A lysine near the end of a target helix stands out at this site, surrounded by the antibody's CDR-H2 loop. The target is an XRE-family DNA-binding transcriptional regulator from Bacillota, and the binder is an antibody Fv.

Target: MIVYDRLWNTMTQKGVTQYRLVVNGISHSTLARLKKNQTVNTDTLNKLCSILNCDIEEIVEYRAE

Starting design: VH: EVQLVQSGAEVKKPGESLKISCKGSGYTSSKFRDGWVRQMPGKGLEWMGIIFAADSDTRYSPSFQGQVTISADKSITTAYLQWSSLKASDTAMYYCARVLAPYTNYYAYWGQGTLVTVSS VL: DIVMTQTPLSSPVTLGQPASISCRSSQSLVDFAGNNLLSWLQQRPGQPPRLLIYKASNRFSGVPDRFSGSGAGTDFTLKISRVEAEDVGVYYCMQTNQLPQTFGGGTKVEIK

All structures and changes in binding here come from computation, not measurement. Numbering is sequential along each chain. Each variant is compared with the reference, the best design so far.

## Heavy-chain 33 and 105

Does heavy-chain Arg33→His/Asn105→Ser improve binding? No, a regression is predicted. In the reference, the arginine hydrogen-bonds to target Thr10 and Gln13 and pairs with Glu58, while the asparagine hydrogen-bonds to target Asn9. Shorter side chains may not reach these partners, but the variant cannot be placed reliably.

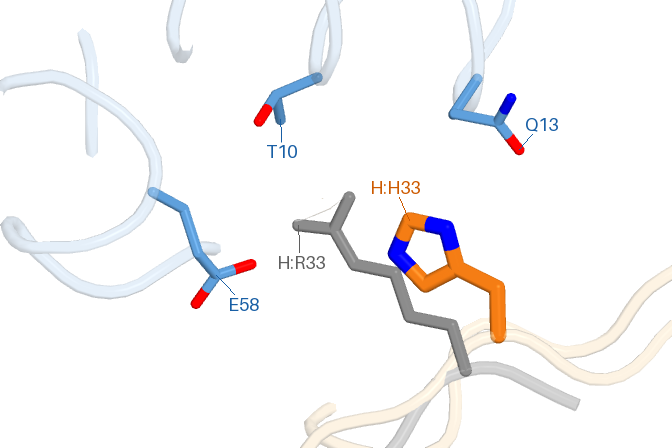
Heavy-chain Arg33→His, old side chain gray and new orange, with target Thr10, Gln13 and Glu58 in blue. Dashes in these pictures mark polar contacts in a single prediction; the text goes by what most predictions agree on, which may be fewer bonds.

## Heavy-chain 33 and 59

Can heavy-chain Arg33→Lys/Arg59→Tyr out-bind the reference? No, the prediction is a tie. Lysine keeps the hydrogen bond to target Gln13 but loses Thr10 and Glu58. Tyrosine lies against target Lys14 without arginine's bond to its backbone. The surviving contacts may suffice, helped by a new bond from heavy-chain Asp57 to target Asn53. The reference stays.

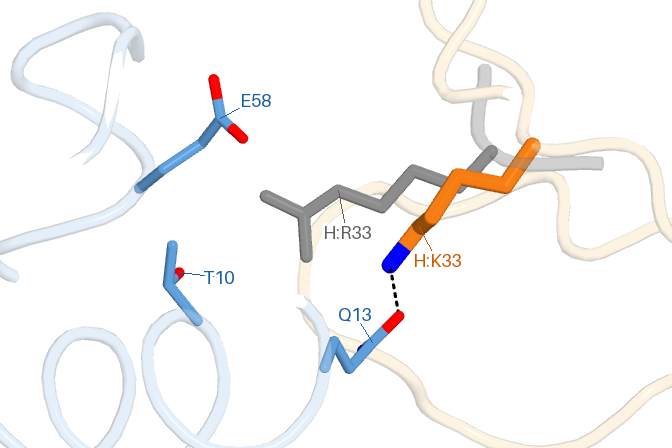
Heavy-chain Arg33→Lys with target Thr10, Gln13 and Glu58.

## Heavy-chain 57

Is heavy-chain Asp57→Thr expected to keep, gain or lose binding? It is expected to keep it. A salt bridge to target Lys14 becomes simple packing, perhaps tolerable because heavy-chain Asp55 still balances that charge. The substitution is not retained.

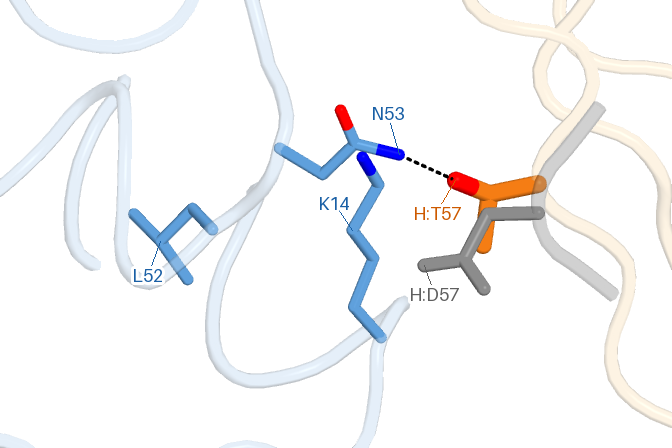
Heavy-chain Asp57→Thr with target Lys14, Leu52 and Asn53.

## Light-chain 32 and 99

Would light-chain Phe32→Ser/Leu99→Phe compromise the binder's hold? Yes, the modelled hold weakens. The original phenylalanine rests against target Trp8 and Lys35, and the leucine against target Gly15. Lost nonpolar cover or crowding at the glycine could be responsible, though the variant's placement is uncertain.

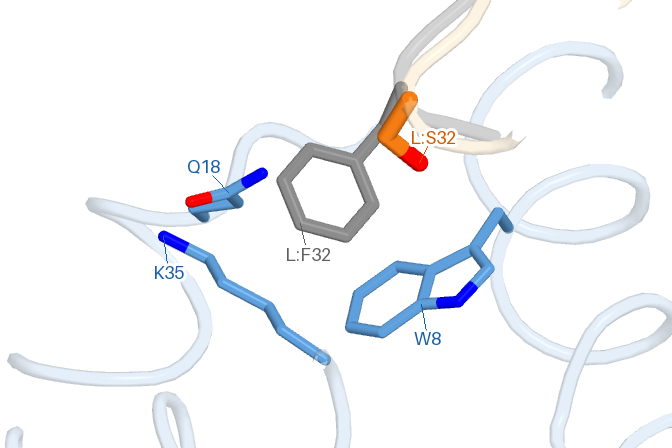
Light-chain Phe32→Ser, laid onto the reference pose, with target Trp8, Gln18 and Lys35.

## Heavy-chain 103 and light-chain 32

Does heavy-chain Tyr103→Trp/light-chain Phe32→Trp represent an improvement? Yes, predicted binding improves, and this becomes the reference. Heavy-chain Trp103 keeps tyrosine's packing against target Arg6 and its backbone hydrogen bond to Asn9. Light-chain Trp32 stays on target Trp8, trades Lys35 for Asp5 and Asn9, and hydrogen-bonds to Asn9, as phenylalanine's ring cannot. Either larger ring could contribute.

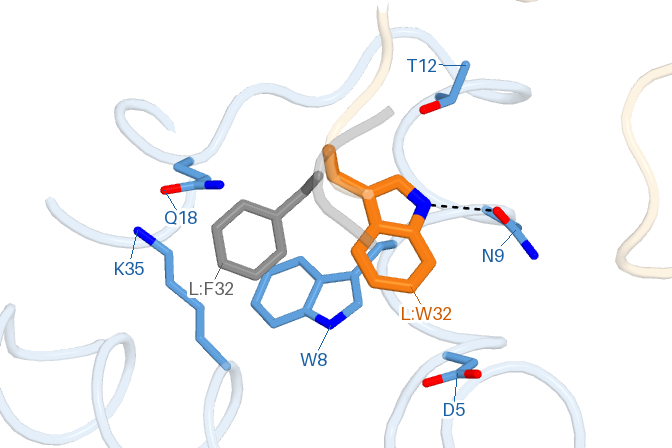
Light-chain Phe32→Trp with target Asp5, Trp8, Asn9 and Lys35.

## Heavy-chain 31 and 54

Can heavy-chain Lys31→Asn/Ala54→Lys out-bind the reference? No, it is predicted to fall short. Asparagine exchanges a salt bridge with target Glu57 for a hydrogen bond to Glu58. The new lysine pairs with target Asp55, which alanine only grazes. However, heavy-chain Arg33 loses its bond to target Thr10, and heavy-chain Asp57 its bridge to target Lys14, so relocating the charge seems to cost more than it returns.

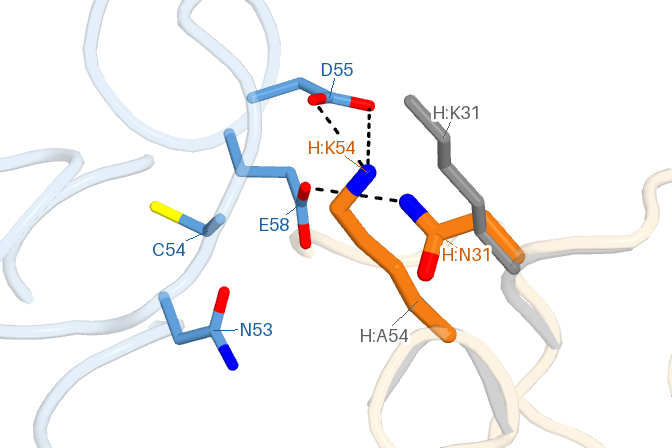
Heavy-chain Lys31→Asn/Ala54→Lys, the old binder laid onto the new pose, with target Cys54, Asp55 and Glu58.

## Position 99 in both chains

Should heavy-chain Val99→Glu/light-chain Leu99→Ile keep, gain or lose binding? A large loss is expected. In the reference, valine skims target Gln13, and leucine sits against target Lys14 and Gly15. No dependable complex emerges, so the cost of burying a charge or of changing the leucine's branching remains conjecture.

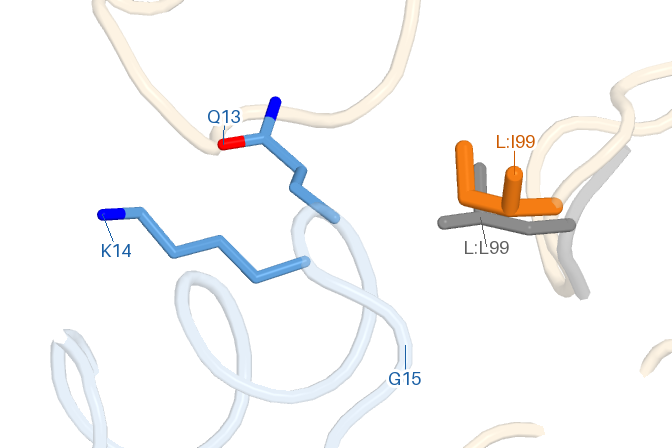
Light-chain Leu99→Ile, laid onto the reference pose, with target Gln13, Lys14 and Gly15.

## Heavy-chain 105 and light-chain 31

Would heavy-chain Asn105→Tyr/light-chain Asp31→Ser compromise the hold? Yes, severely, according to the prediction. The asparagine fits against target Gln13, while the aspartate scarcely meets target Asn9. A bulky ring may crowd the helix, but the variant's position is too uncertain to assign blame.

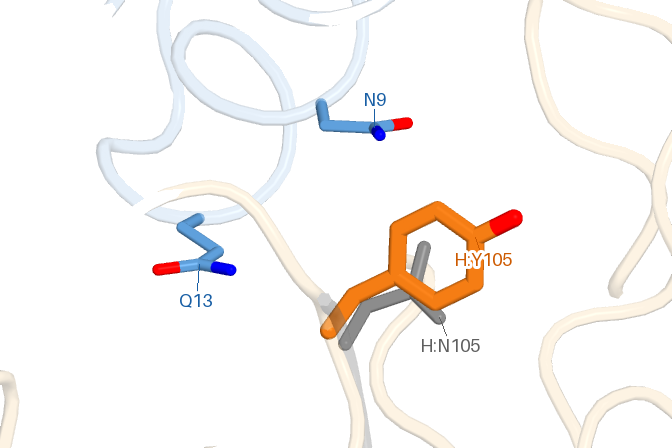
Heavy-chain Asn105→Tyr with target Asn9 and Gln13.

## Light-chain 32 and 96

Does light-chain Trp32→Tyr/Thr96→Leu improve binding? No; computed binding is neither better nor worse, and the reference stays. Tyrosine gives up target Asp5 and Asn9 but covers Trp8 and Lys35, apparently a fair exchange. Leucine, like threonine, only brushes target Thr12.

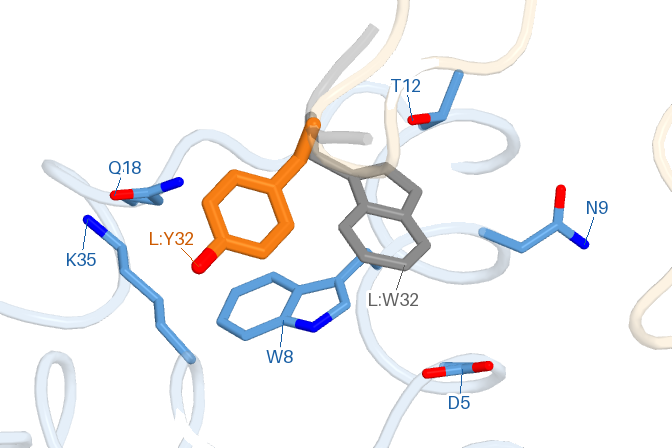
Light-chain Trp32→Tyr with target Asp5, Trp8, Asn9 and Lys35.

## Heavy-chain 55 and 57

Can heavy-chain Asp55→Tyr/Asp57→Met out-bind the reference? No, its predicted binding falls far short. Both aspartates form salt bridges with target Lys14 in the reference, and the variant finds no convincing arrangement. Since heavy-chain Asp57→Thr is tolerated, the trouble may be removing all the negative charge here, or adding bulk.

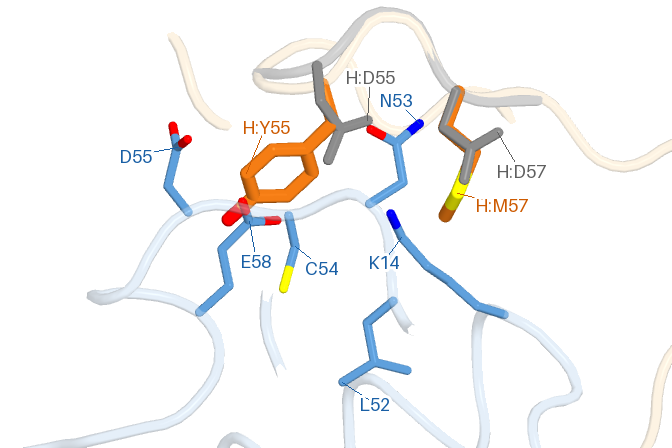
Heavy-chain Asp55→Tyr/Asp57→Met, laid onto the reference pose, with target Lys14, Asn53 and Glu58.

## Heavy-chain 57 and 59

Is heavy-chain Asp57→Asn/Arg59→Gly likely to keep, gain or lose binding? It is predicted to lose heavily. The aspartate pairs with target Lys14, while the arginine lies along that lysine and bonds to its backbone. Each position accepts another substitution that preserves packing, so glycine's missing side chain is a plausible cause, although the new contacts cannot be established.

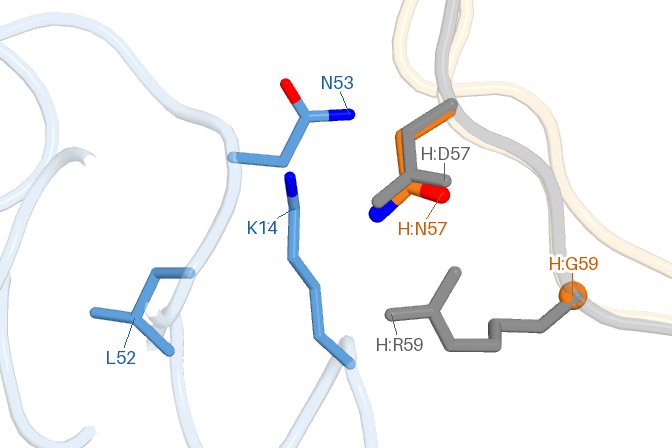
Heavy-chain Asp57→Asn/Arg59→Gly, laid onto the reference pose, with target Lys14, Leu52 and Asn53.

## Heavy-chain 99

Would heavy-chain Val99→Leu compromise the hold? Unlikely; the modelled hold tightens, making this the reference. Leucine, like valine, hardly reaches target Gln13, so direct contact does not explain the gain. It may adjust neighbouring loops: the backbone of heavy-chain Pro102 now bonds to target Gln13, and heavy-chain Asp57 settles against target Lys14.

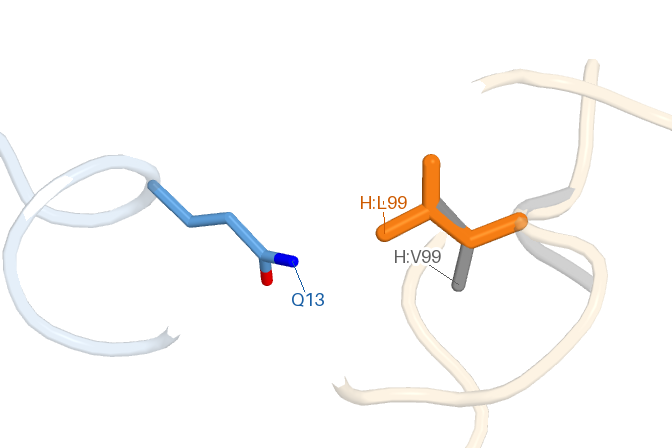
Heavy-chain Val99→Leu with target Gln13.

## Heavy-chain 103 and light-chain 32 again

Does heavy-chain Trp103→Tyr/light-chain Trp32→Pro improve binding? No, a regression is computed. Tyrosine preserves the contacts with target Arg6 and Asn9, whereas proline keeps target Trp8 but loses Asp5 and Asn9. Heavy-chain Arg33 also loses its bond to target Thr10. This pair alone cannot show which substitution is costly.

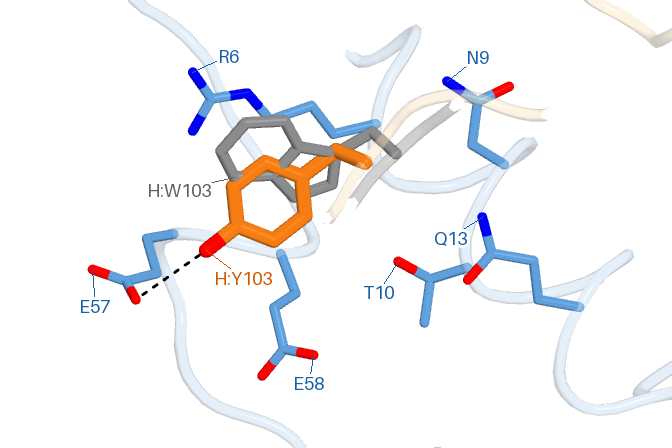
Heavy-chain Trp103→Tyr with target Arg6, Asn9 and Thr10.

## Heavy-chain 103 alone

Can heavy-chain Trp103→Tyr by itself out-bind the reference? No, it too is predicted to fall short. Tyrosine keeps target Arg6 and Asn9, even adding contact with Glu58 and a bond to the Glu57 backbone. Yet heavy-chain Arg33 again loses target Thr10. The contacts do not settle why tryptophan is preferred; its broader ring may cover target Arg6 better.

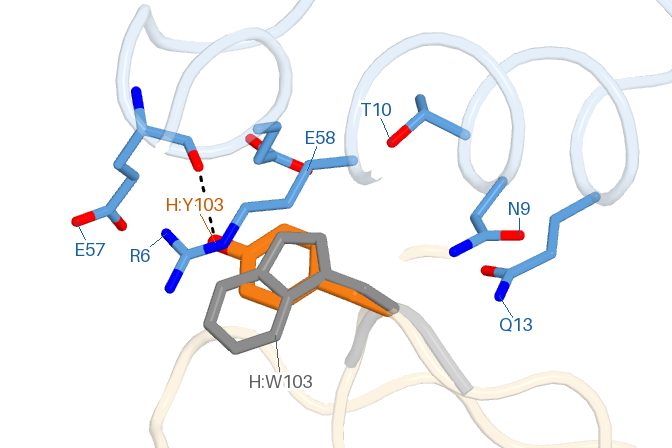
Heavy-chain Trp103→Tyr with target Arg6, Asn9, Glu57 and Glu58.

## Heavy-chain 52 and light-chain 37

Should heavy-chain Phe52→Val/light-chain Leu37→Gln keep, gain or lose binding? A large gain is expected, and both substitutions enter the reference. Valine keeps target Lys14 but leaves Gln13, which heavy-chain Ile50 now meets. Glutamine replaces a glancing contact at target Thr12 with a hydrogen bond to Asn9. Less bulk and a better polar match may seat the helix more snugly, but their shares are unknown.

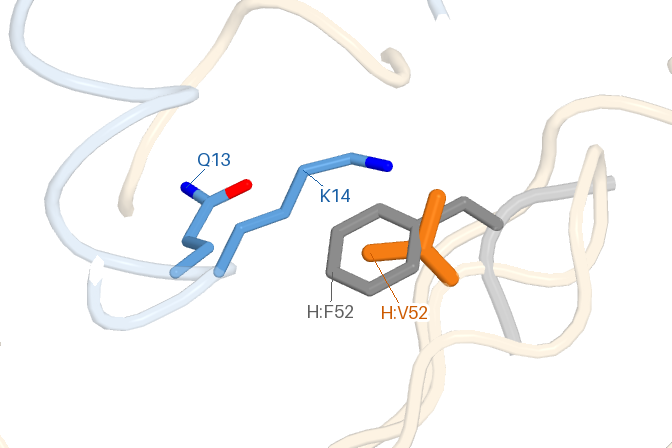
Heavy-chain Phe52→Val with target Gln13 and Lys14.

## Light-chain 32 alone

Would light-chain Trp32→Pro compromise the hold? Unlikely; the predicted hold tightens, and the variant becomes the reference. By this stage the tryptophan lies against target Trp8, Gln18 and Lys35, with no Asn9 bond to lose. Proline retains target Trp8 and Lys35 and may stiffen the loop, a benefit the contacts alone do not show.

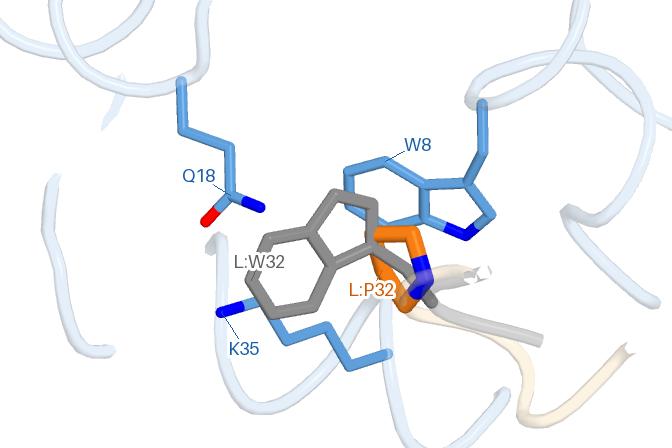
Light-chain Trp32→Pro with target Trp8, Gln18 and Lys35.

## Heavy-chain 33 alone

Does heavy-chain Arg33→Phe represent an improvement? No, a large regression is predicted. Phenylalanine rests against target Gln13 and Lys14 but cannot reproduce arginine's hydrogen bonds to Thr10 and Gln13 or its salt bridge to Glu58. Packing appears to be a poor substitute in this polar patch.

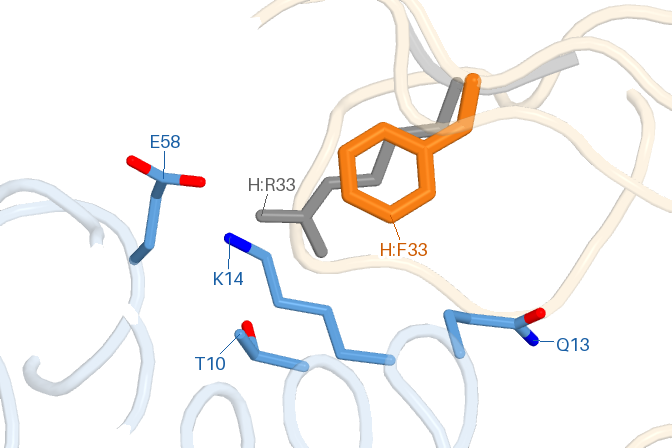
Heavy-chain Arg33→Phe with target Thr10, Gln13, Lys14 and Glu58.

## What the predictions favor

The best design carries heavy-chain Phe52→Val/Val99→Leu/Tyr103→Trp and light-chain Phe32→Pro/Leu37→Gln, and is predicted to bind far better than the start.

Its sequence: VH: EVQLVQSGAEVKKPGESLKISCKGSGYTSSKFRDGWVRQMPGKGLEWMGIIVAADSDTRYSPSFQGQVTISADKSITTAYLQWSSLKASDTAMYYCARLLAPWTNYYAYWGQGTLVTVSS VL: DIVMTQTPLSSPVTLGQPASISCRSSQSLVDPAGNNQLSWLQQRPGQPPRLLIYKASNRFSGVPDRFSGSGAGTDFTLKISRVEAEDVGVYYCMQTNQLPQTFGGGTKVEIK

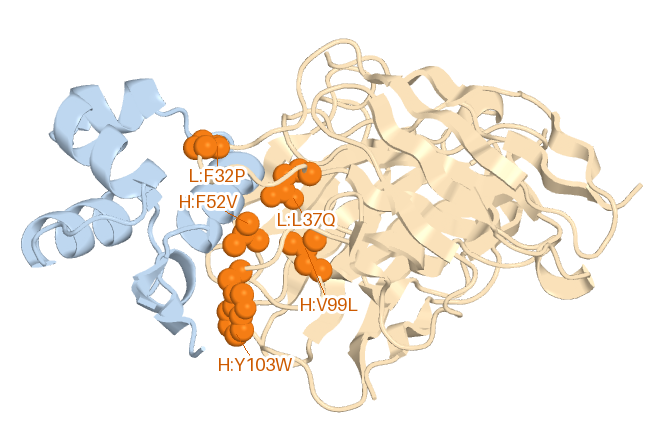
The whole final complex, target pale blue and binder pale orange, with side chains that differ from the start as orange spheres.

The predictions favor polar partners along the target helix. Heavy-chain 33 suits a long, positive hydrogen-bond donor: arginine reaches target Thr10, Gln13 and Glu58, and lysine ties in one paired variant. Light-chain Gln37 and heavy-chain Asn105 offer amides to target Asn9 and Gln13. Around target Lys14, the favored arrangement is an acid at heavy-chain 55 with packing from heavy-chain 52, 57 and 59. Heavy-chain Lys31 complements target Asp55 and Glu57.

Preferred size varies by position: tryptophan at heavy-chain 103 against target Arg6, leucine at heavy-chain 99 and, with heavy-chain Val52 and light-chain Gln37 present, compact proline at light-chain 32 against target Trp8 and Lys35.

The clearest substitution to avoid is phenylalanine at heavy-chain 33. Paired variants also caution, less specifically, against removing both acids beside target Lys14, and against glycine at heavy-chain 59, glutamate at heavy-chain 99, tyrosine at heavy-chain 105 and serine at light-chain 32.